Refining a Minibinder Against a Pseudomonadota Phosphoesterase

The target was a phosphoesterase from Pseudomonadota, or possibly one domain of it: MKVGVISDTHGLLRPEALAALEGVDHILHAGDVGAEGIVERLEEIAPVTAIRGNVDTAPWATWPEEATLDLAGCRIRMLHDVKTLEGAAGADVLIFGHSHKPGQERRDGTLRLNPGSAGRRRFRLPVTLALLRLADGRAEAEILDLLPQG

The starting design was a helical minibinder of 79 residues: LRRAYRYLRRRFDRWFRRIARRNPSLRRAYREARRMGFRAALRFLRRLRSRFRDDPRFEFYLQSYEQQVDYLLRRARRR

This is the structural model for those sequences.
Amino acid sequence: MKVGVISDTHGLLRPEALAALEGVDHILHAGDVGAEGIVERLEEIAPVTAIRGNVDTAPWATWPEEATLDLAGCRIRMLHDVKTLEGAAGADVLIFGHSHKPGQERRDGTLRLNPGSAGRRRFRLPVTLALLRLADGRAEAEILDLLPQG
Amino acid sequence: LRRAYRYLRRRFDRWFRRIARRNPSLRRAYREARRMGFRAALRFLRRLRSRFRDDPRFEFYLQSYEQQVDYLLRRARRR
């Protein structure tokens, strides 16, 4: 199972992001969607689950602050700001955003994943998303630079 | 809050039409259940779980639907 993991679009859905997500089975959006219609456009590619970030206050943002899903034998927990996590992750994969800093780390049996921001380039941060591969309770992530020119 | 429920309804009606695109009677049954409310629609979808157990997109949408409905109901109780 191949899952697209995207975050912090802040109202901008780049063609490069759409191209990178083609062929995934599901899409997870880790918050700060930023505009009406972004989730709907992503749903043309694959089923989407989103959570709300700090900027997602409008009525079209129907998503909760956190989401939990079971896919391909993996428990996935998604929250926008990892600093709000209390206690153990309670999941095989913990997905978050907010900082716009892409990265991944395995800690205490959990893959902790920030896909970075797929929106406007901020400071010296890359524009990224992640592809998450799930099989038989195992999870592996790859972070993709959408604009690899520096 | 009523606008948020309208957005949720439109999103999941579109989703279910894709899931059941070759089954107009199933689509009609869903629309009838949804007319009775989000809880009735959720019960309808849960009864379909075994029929679609080999379609991971169905389970993914059902989990997402449950969490969004729960969120909006929690927001409605906040006063």

The binder's helix 1 lay against the target's Pro59–Trp63 loop and the acidic Glu36 and Glu40. Helix 4 crossed a partly nonpolar target surface around Pro47, Thr49, Ala67 and Leu69, reaching as far as Arg52. All structures described here, and all gains, losses and ties in affinity, were computed rather than measured. Each step modified the running best, initially the starting design.

Step 1. Arg11Leu replaced a helix 1 arginine that formed a salt bridge with target Glu40, hydrogen-bonded to Thr62 and the Trp60 backbone, and rested on Trp63. Predicted affinity fell far below that of the running best. No reliable binding mode emerged, probably because leucine can supply neither the charge nor the hydrogen bonds.

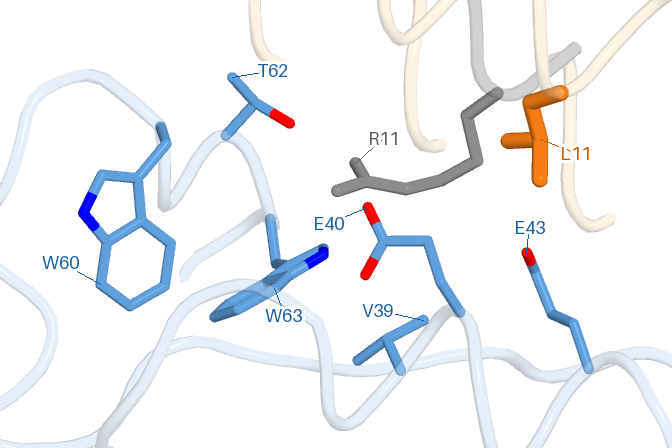
Arg11Leu near target Glu40, Trp60, Thr62 and Trp63, with the old side chain gray, the new one orange and target residues blue. Throughout, dashed lines are the polar contacts of just the one model drawn; the text counts only contacts that most of the models share.

Step 2. Ser64Phe and Tyr71Ala altered helix 4, where the serine touched target Thr49 and the tyrosine hydrogen-bonded to target Arg52 while lying against Trp63, Pro64 and Glu65. The pair was predicted to be strongly affinity-reducing. The binder could not be placed with confidence; crowding at position 64, loss of the ring at 71, or both may have been responsible.

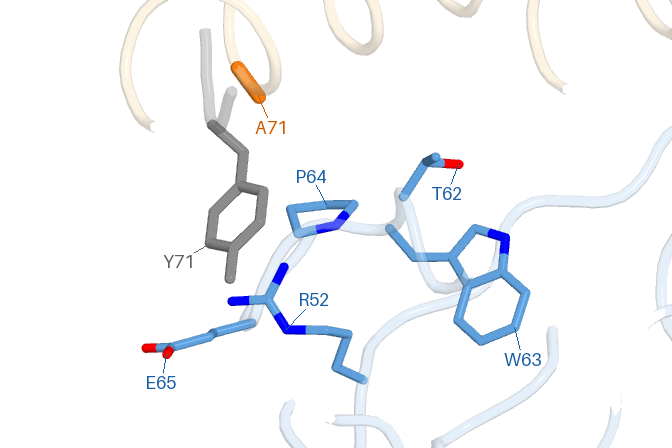
Tyr71Ala beside target Arg52, Trp63, Pro64 and Glu65.

Step 3. Leu8Gln and Arg18Glu changed helix 1 residues that respectively leaned on target Thr62 and grazed target Glu43. The binder was now expected to bind less readily. Its placement became uncertain, perhaps because glutamine weakened a nonpolar contact or glutamate was repelled by the acidic surface.

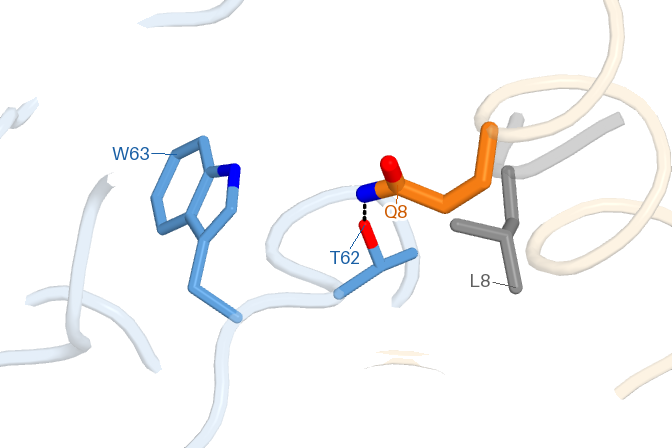
Leu8Gln beside target Thr62 and Trp63.

Step 4. Arg3Glu and Ala4Ser lay early in helix 1, where the arginine touched target Pro59 and the alanine only brushed Pro59 and Thr62. They left the design a stronger predicted binder, and it became the running best. Binder Glu3 kept the proline contact, while Ser4 hydrogen-bonded to that proline's backbone. The added bond plausibly helped, although neither substitution was tested alone.

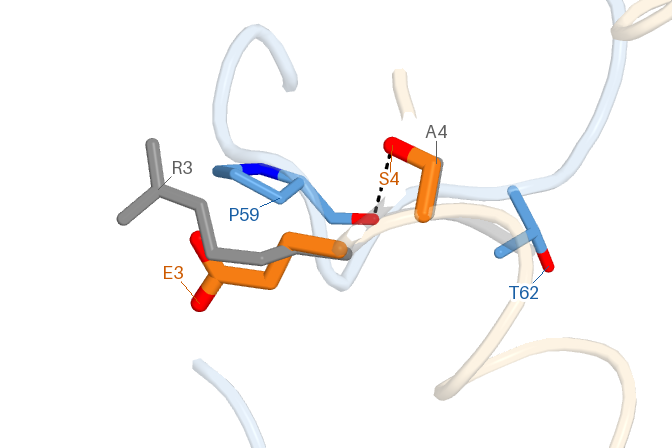
Ala4Ser and Arg3Glu near target Pro59 and Thr62.

Step 5. Gln67Met replaced a helix 4 glutamine that touched target Ala67 and hydrogen-bonded to the Thr68 backbone. Computed affinity improved greatly over the running best, and the substitution was carried forward. Methionine nestled against target Thr49, Pro64 and Ala67, suggesting that a flexible nonpolar chain suited this patch better than an amide. Elsewhere, binder Arg14 took over the salt bridge to target Glu40 from Arg11.

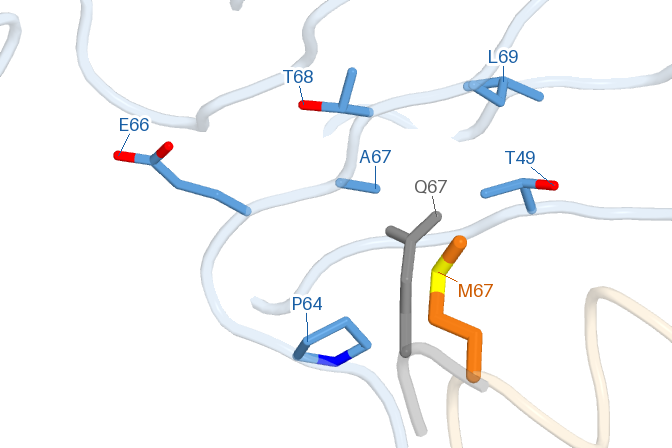
Gln67Met among target Thr49, Pro64, Ala67, Thr68 and Leu69.

Step 6. Arg17Ala shortened a helix 1 residue with no lasting target contact. It was modelled as roughly affinity-neutral and was not kept. Alanine made no steady contact either, as expected of a position outside the interface.

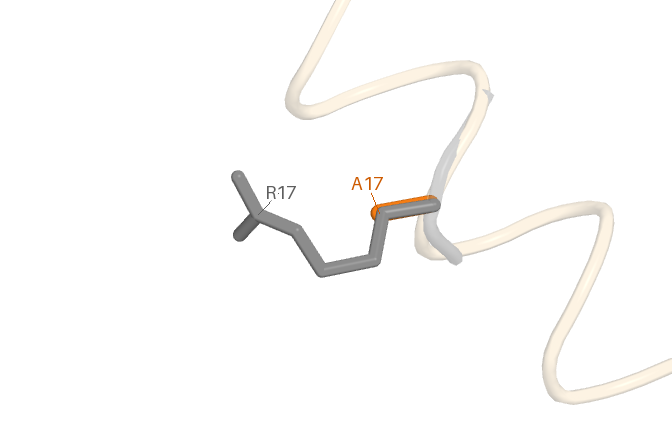
Arg17Ala, with no target residue near enough to be shown.

Step 7. Tyr7Ile and Phe58Val removed two rings. The helix 1 tyrosine had hydrogen-bonded to target Glu36 and touched Trp60; the helix 4 phenylalanine had no stable target partner. The variant was predicted to bind less readily than the running best. Binder Ile7 met target Pro59 and Trp60 without the hydrogen bond, but the cost could equally have come from Val58 altering the binder's own packing.

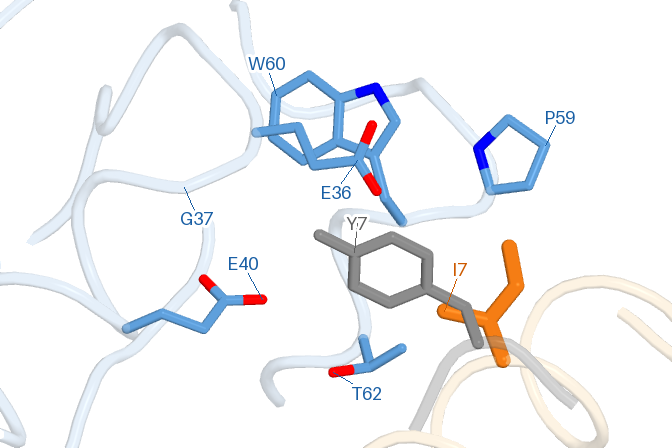
Tyr7Ile near target Glu36, Pro59 and Trp60.

Step 8. Arg18Ile and Phe60Tyr changed an arginine that skimmed target Glu43 and Glu44 and a helix 4 phenylalanine seated against target Met1, His26, Pro47 and Leu71. They left a weaker predicted binder. Tyrosine kept the same partners and isoleucine remained marginal, so their own contacts did not explain the decline.

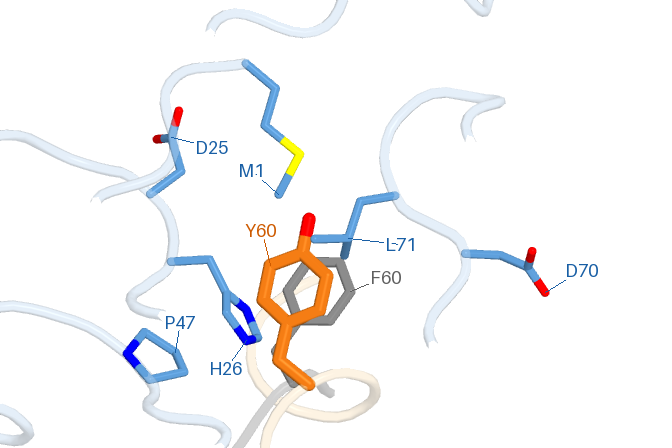
Phe60Tyr beside target Met1, His26, Pro47 and Leu71.

Step 9. Leu72Met and Arg75Phe lay late in helix 4, where the leucine touched target Thr62 and the arginine sat near the like-charged target Arg52. Computed affinity diminished sharply against the running best. Neither new residue held a target contact. Losing the leucine's fit may have outweighed any relief of charge repulsion, though the effects were not separated.

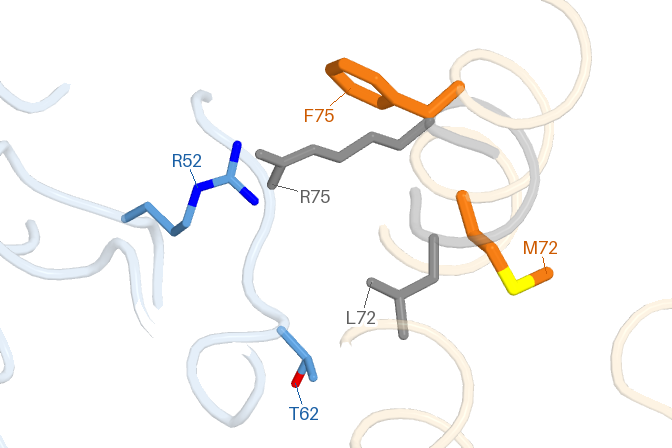
Arg75Phe and Leu72Met near target Arg52 and Thr62.

Step 10. Glu3Arg and Leu72Phe replaced residues resting on target Pro59 and Thr62, respectively. The combination was predicted to be severely affinity-reducing. Arginine still reached the proline, but phenylalanine made no steady target contact. A poorly fitting ring, the charge reversal, or both could have accounted for the loss.

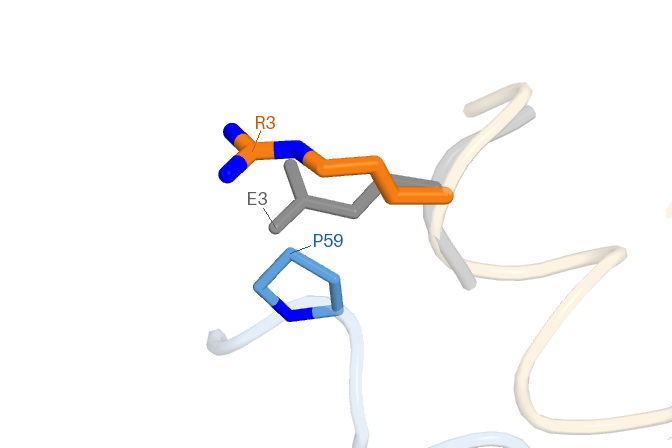
Glu3Arg beside target Pro59.

Step 11. Glu3Gln and Leu72Ala revisited the same contacts with target Pro59 and Thr62. The binder was now expected to bind far less readily, and no dependable complex was obtained. Three large losses had each removed binder Leu72, suggesting that its shape mattered, although each involved a second substitution.

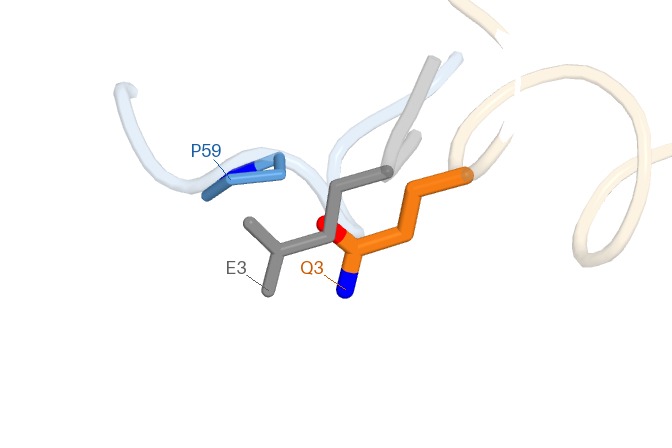
Glu3Gln beside target Pro59.

Step 12. Tyr7Asn and Arg14Pro replaced the helix 1 tyrosine lying against target Glu36 and Trp60 and the arginine paired with target Glu40. They left a much weaker predicted binder. Asparagine touched target Trp60 and hydrogen-bonded to the Pro59 backbone, while binder Pro14 lost the salt bridge. Lacking a backbone amide hydrogen, proline may also have disrupted the helix.

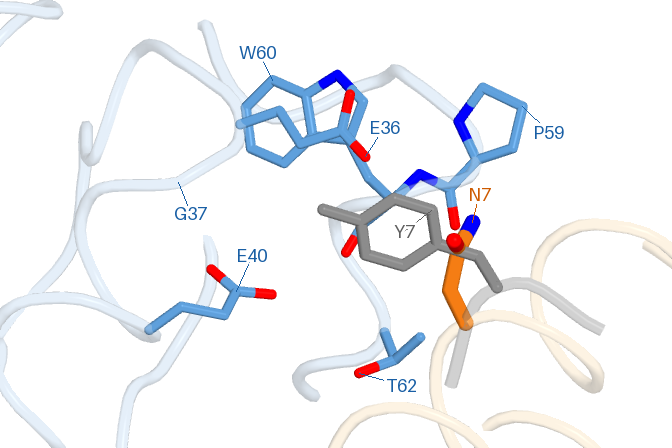
Tyr7Asn near target Glu36, Pro59 and Trp60.

Step 13. Arg57Lys and Tyr71Phe altered helix 4. The arginine had hydrogen-bonded to the target's Ile45 backbone, and the tyrosine to target Arg52 and Glu65. Predicted affinity was approximately retained, and the running best stood. Lysine lay against target Asp25 and Pro47, while phenylalanine preserved the ring's packing, suggesting that the ring mattered more than its hydroxyl.

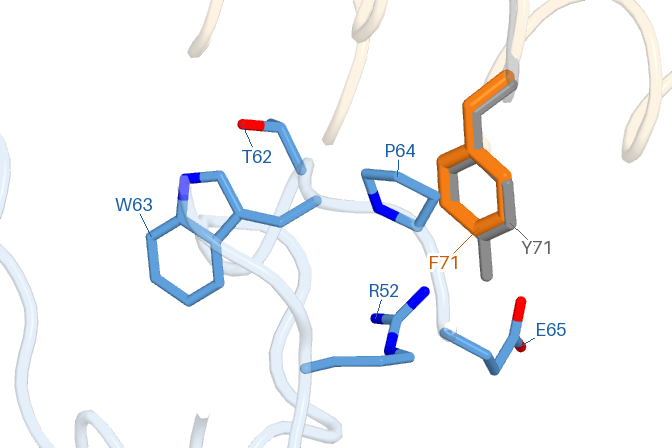
Tyr71Phe beside target Arg52, Trp63, Pro64 and Glu65.

Step 14. Leu8Phe and Phe60Trp enlarged the residue on target Thr62 and the one against target Met1, His26, Pro47 and Leu71. The pair was modelled as affinity-reducing. Both kept their partners, and the tryptophan added target Asp25, but binder Tyr61 lost its hydrogen bond to the target's Glu43 backbone. The extra bulk may have shifted the binder's seating.

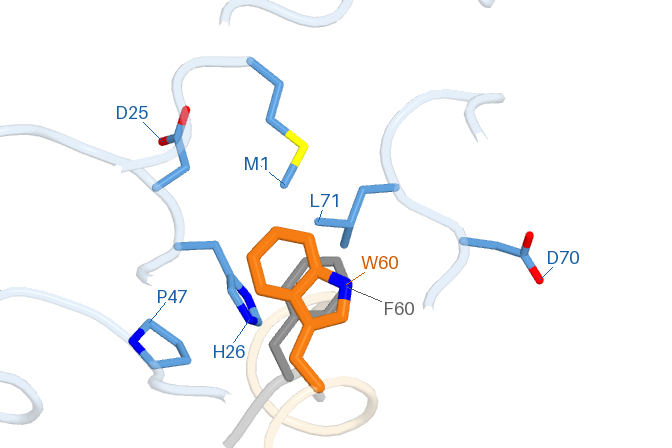
Phe60Trp beside target Met1, Asp25, His26, Pro47 and Leu71.

Step 15. Phe12Ile changed a helix 1 residue without steady target contact, and Tyr61His a helix 4 residue that touched target Glu43, Ala46 and Pro47 and hydrogen-bonded to the Glu43 backbone. The variant was predicted to bind more readily and became the running best. Isoleucine stayed off the target and histidine kept only Pro47. The benefit may have been indirect, since binder Arg11 regained its bonds to target Glu40 and the Trp60 backbone.

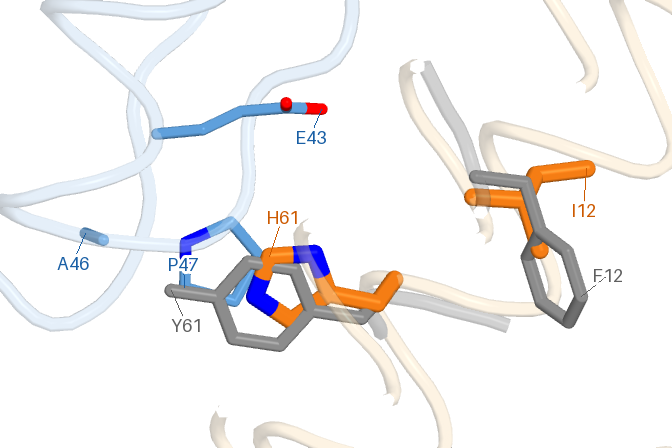
Tyr61His and Phe12Ile, shown with target Glu43, Ala46 and Pro47.

Step 16. His61Tyr, Met67Gln and Tyr71Trp changed helix 4 residues touching, in turn, target Pro47, the Thr49–Ala67 patch, and Arg52 with the Trp63–Glu65 stretch. They left a far weaker predicted binder. Tyrosine kept target Pro47, glutamine returned to the Thr68 backbone, and tryptophan touched only Arg52 and Pro64. Given step 5, losing methionine probably contributed, and the larger ring may also have fitted poorly.

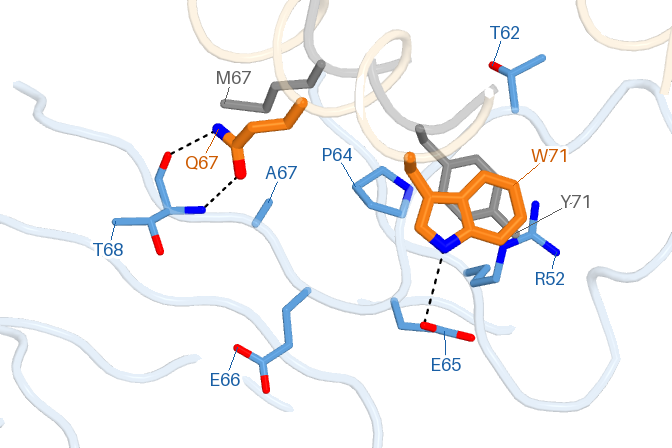
Tyr71Trp and Met67Gln near target Arg52, Pro64, Ala67 and Thr68.

Step 17. Arg47Gln changed a helix 3 residue with no persistent target contact, and Phe60Leu removed the ring against target Met1, His26, Pro47 and Leu71. Computed affinity stayed near that of the running best, and the pair was not adopted. Glutamine remained uninvolved, while leucine held only target His26 and Pro47, which apparently sufficed.

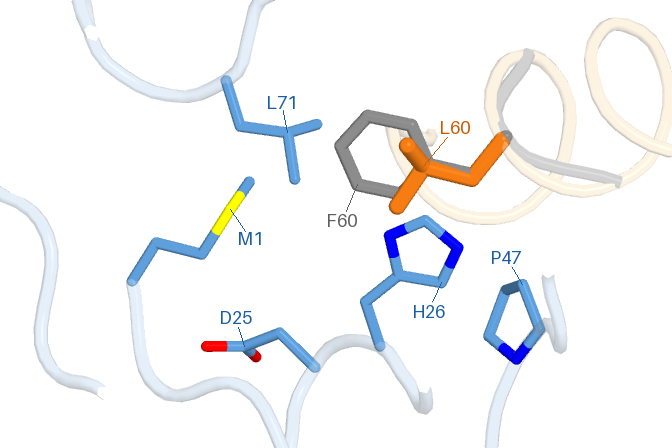
Phe60Leu beside target Met1, His26, Pro47 and Leu71.

Step 18. Leu1Ser, Tyr7Ile and Phe60Leu changed the unengaged N-terminal residue, the tyrosine on target Glu36, Pro59 and Trp60, and the phenylalanine on the target's His26–Pro47 patch. The set was predicted to be affinity-enhancing and was kept. Serine brushed target Pro59, isoleucine met Pro59 and Trp60, and leucine held His26 and Pro47; binder Met67 also gained target Leu69. No single substitution could be credited, but isoleucine at position 7, part of a losing pair in step 7, was evidently acceptable here.

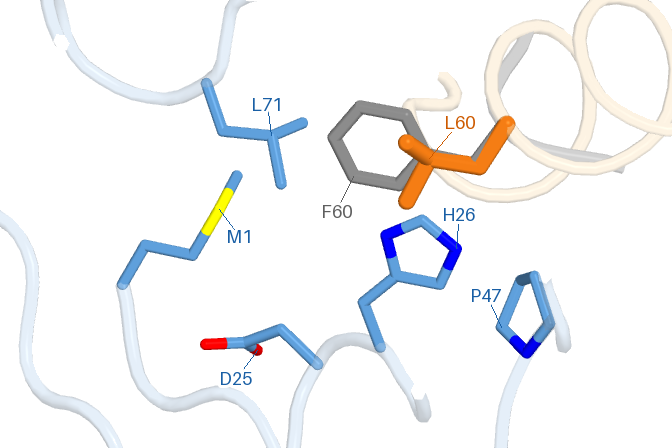
Phe60Leu near target Asp25, His26, Pro47 and Leu71.

The design from step 18 was the overall best, with a confidently modelled interface and far better predicted binding than the start. It carried Leu1Ser, Arg3Glu, Ala4Ser, Tyr7Ile, Phe12Ile, Phe60Leu, Tyr61His and Gln67Met.

Its sequence was: SRESYRILRRRIDRWFRRIARRNPSLRRAYREARRMGFRAALRFLRRLRSRFRDDPRFELHLQSYEMQVDYLLRRARRR

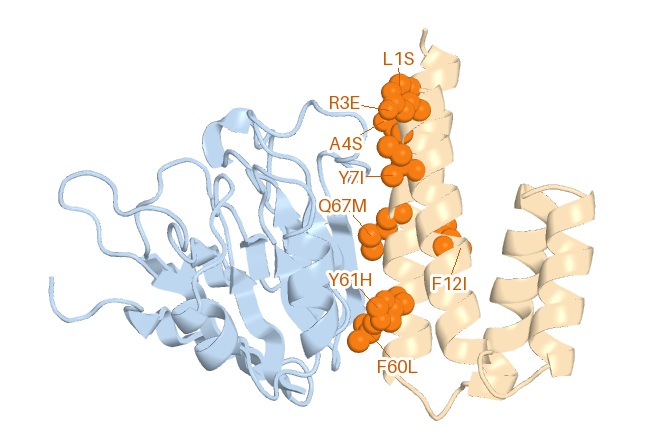
The final complex, with the target pale blue, the binder pale orange and side chains that differ from the start as orange spheres.

On binder helix 1, the predictions favored arginine at position 11, linking target Glu40 to Trp60 and Thr62. Less certainly, because these positions changed only in combination, they favored Glu3 and a hydrogen-bonding Ser4 at target Pro59, and Leu8 on target Thr62. Position 7 accommodated tyrosine or isoleucine against target Trp60.

On helix 4, the clearest preference was for nonpolar methionine over glutamine at position 67. Combined substitutions pointed to tyrosine or phenylalanine at 71 against target Arg52 and Trp63, leucine at 72 on target Thr62, and leucine or phenylalanine at 60 on target His26 and Pro47. Binder His61, also on target Pro47, was favored together with Ile12.

The predictions disfavored replacing binder Arg11 with leucine, along with combinations that removed Leu72, put proline in helix 1, placed alanine or tryptophan at 71, or added bulk at 8, 60 or 64. Overall, they favored moderately sized nonpolar side chains along both helices, around a preserved arginine anchor.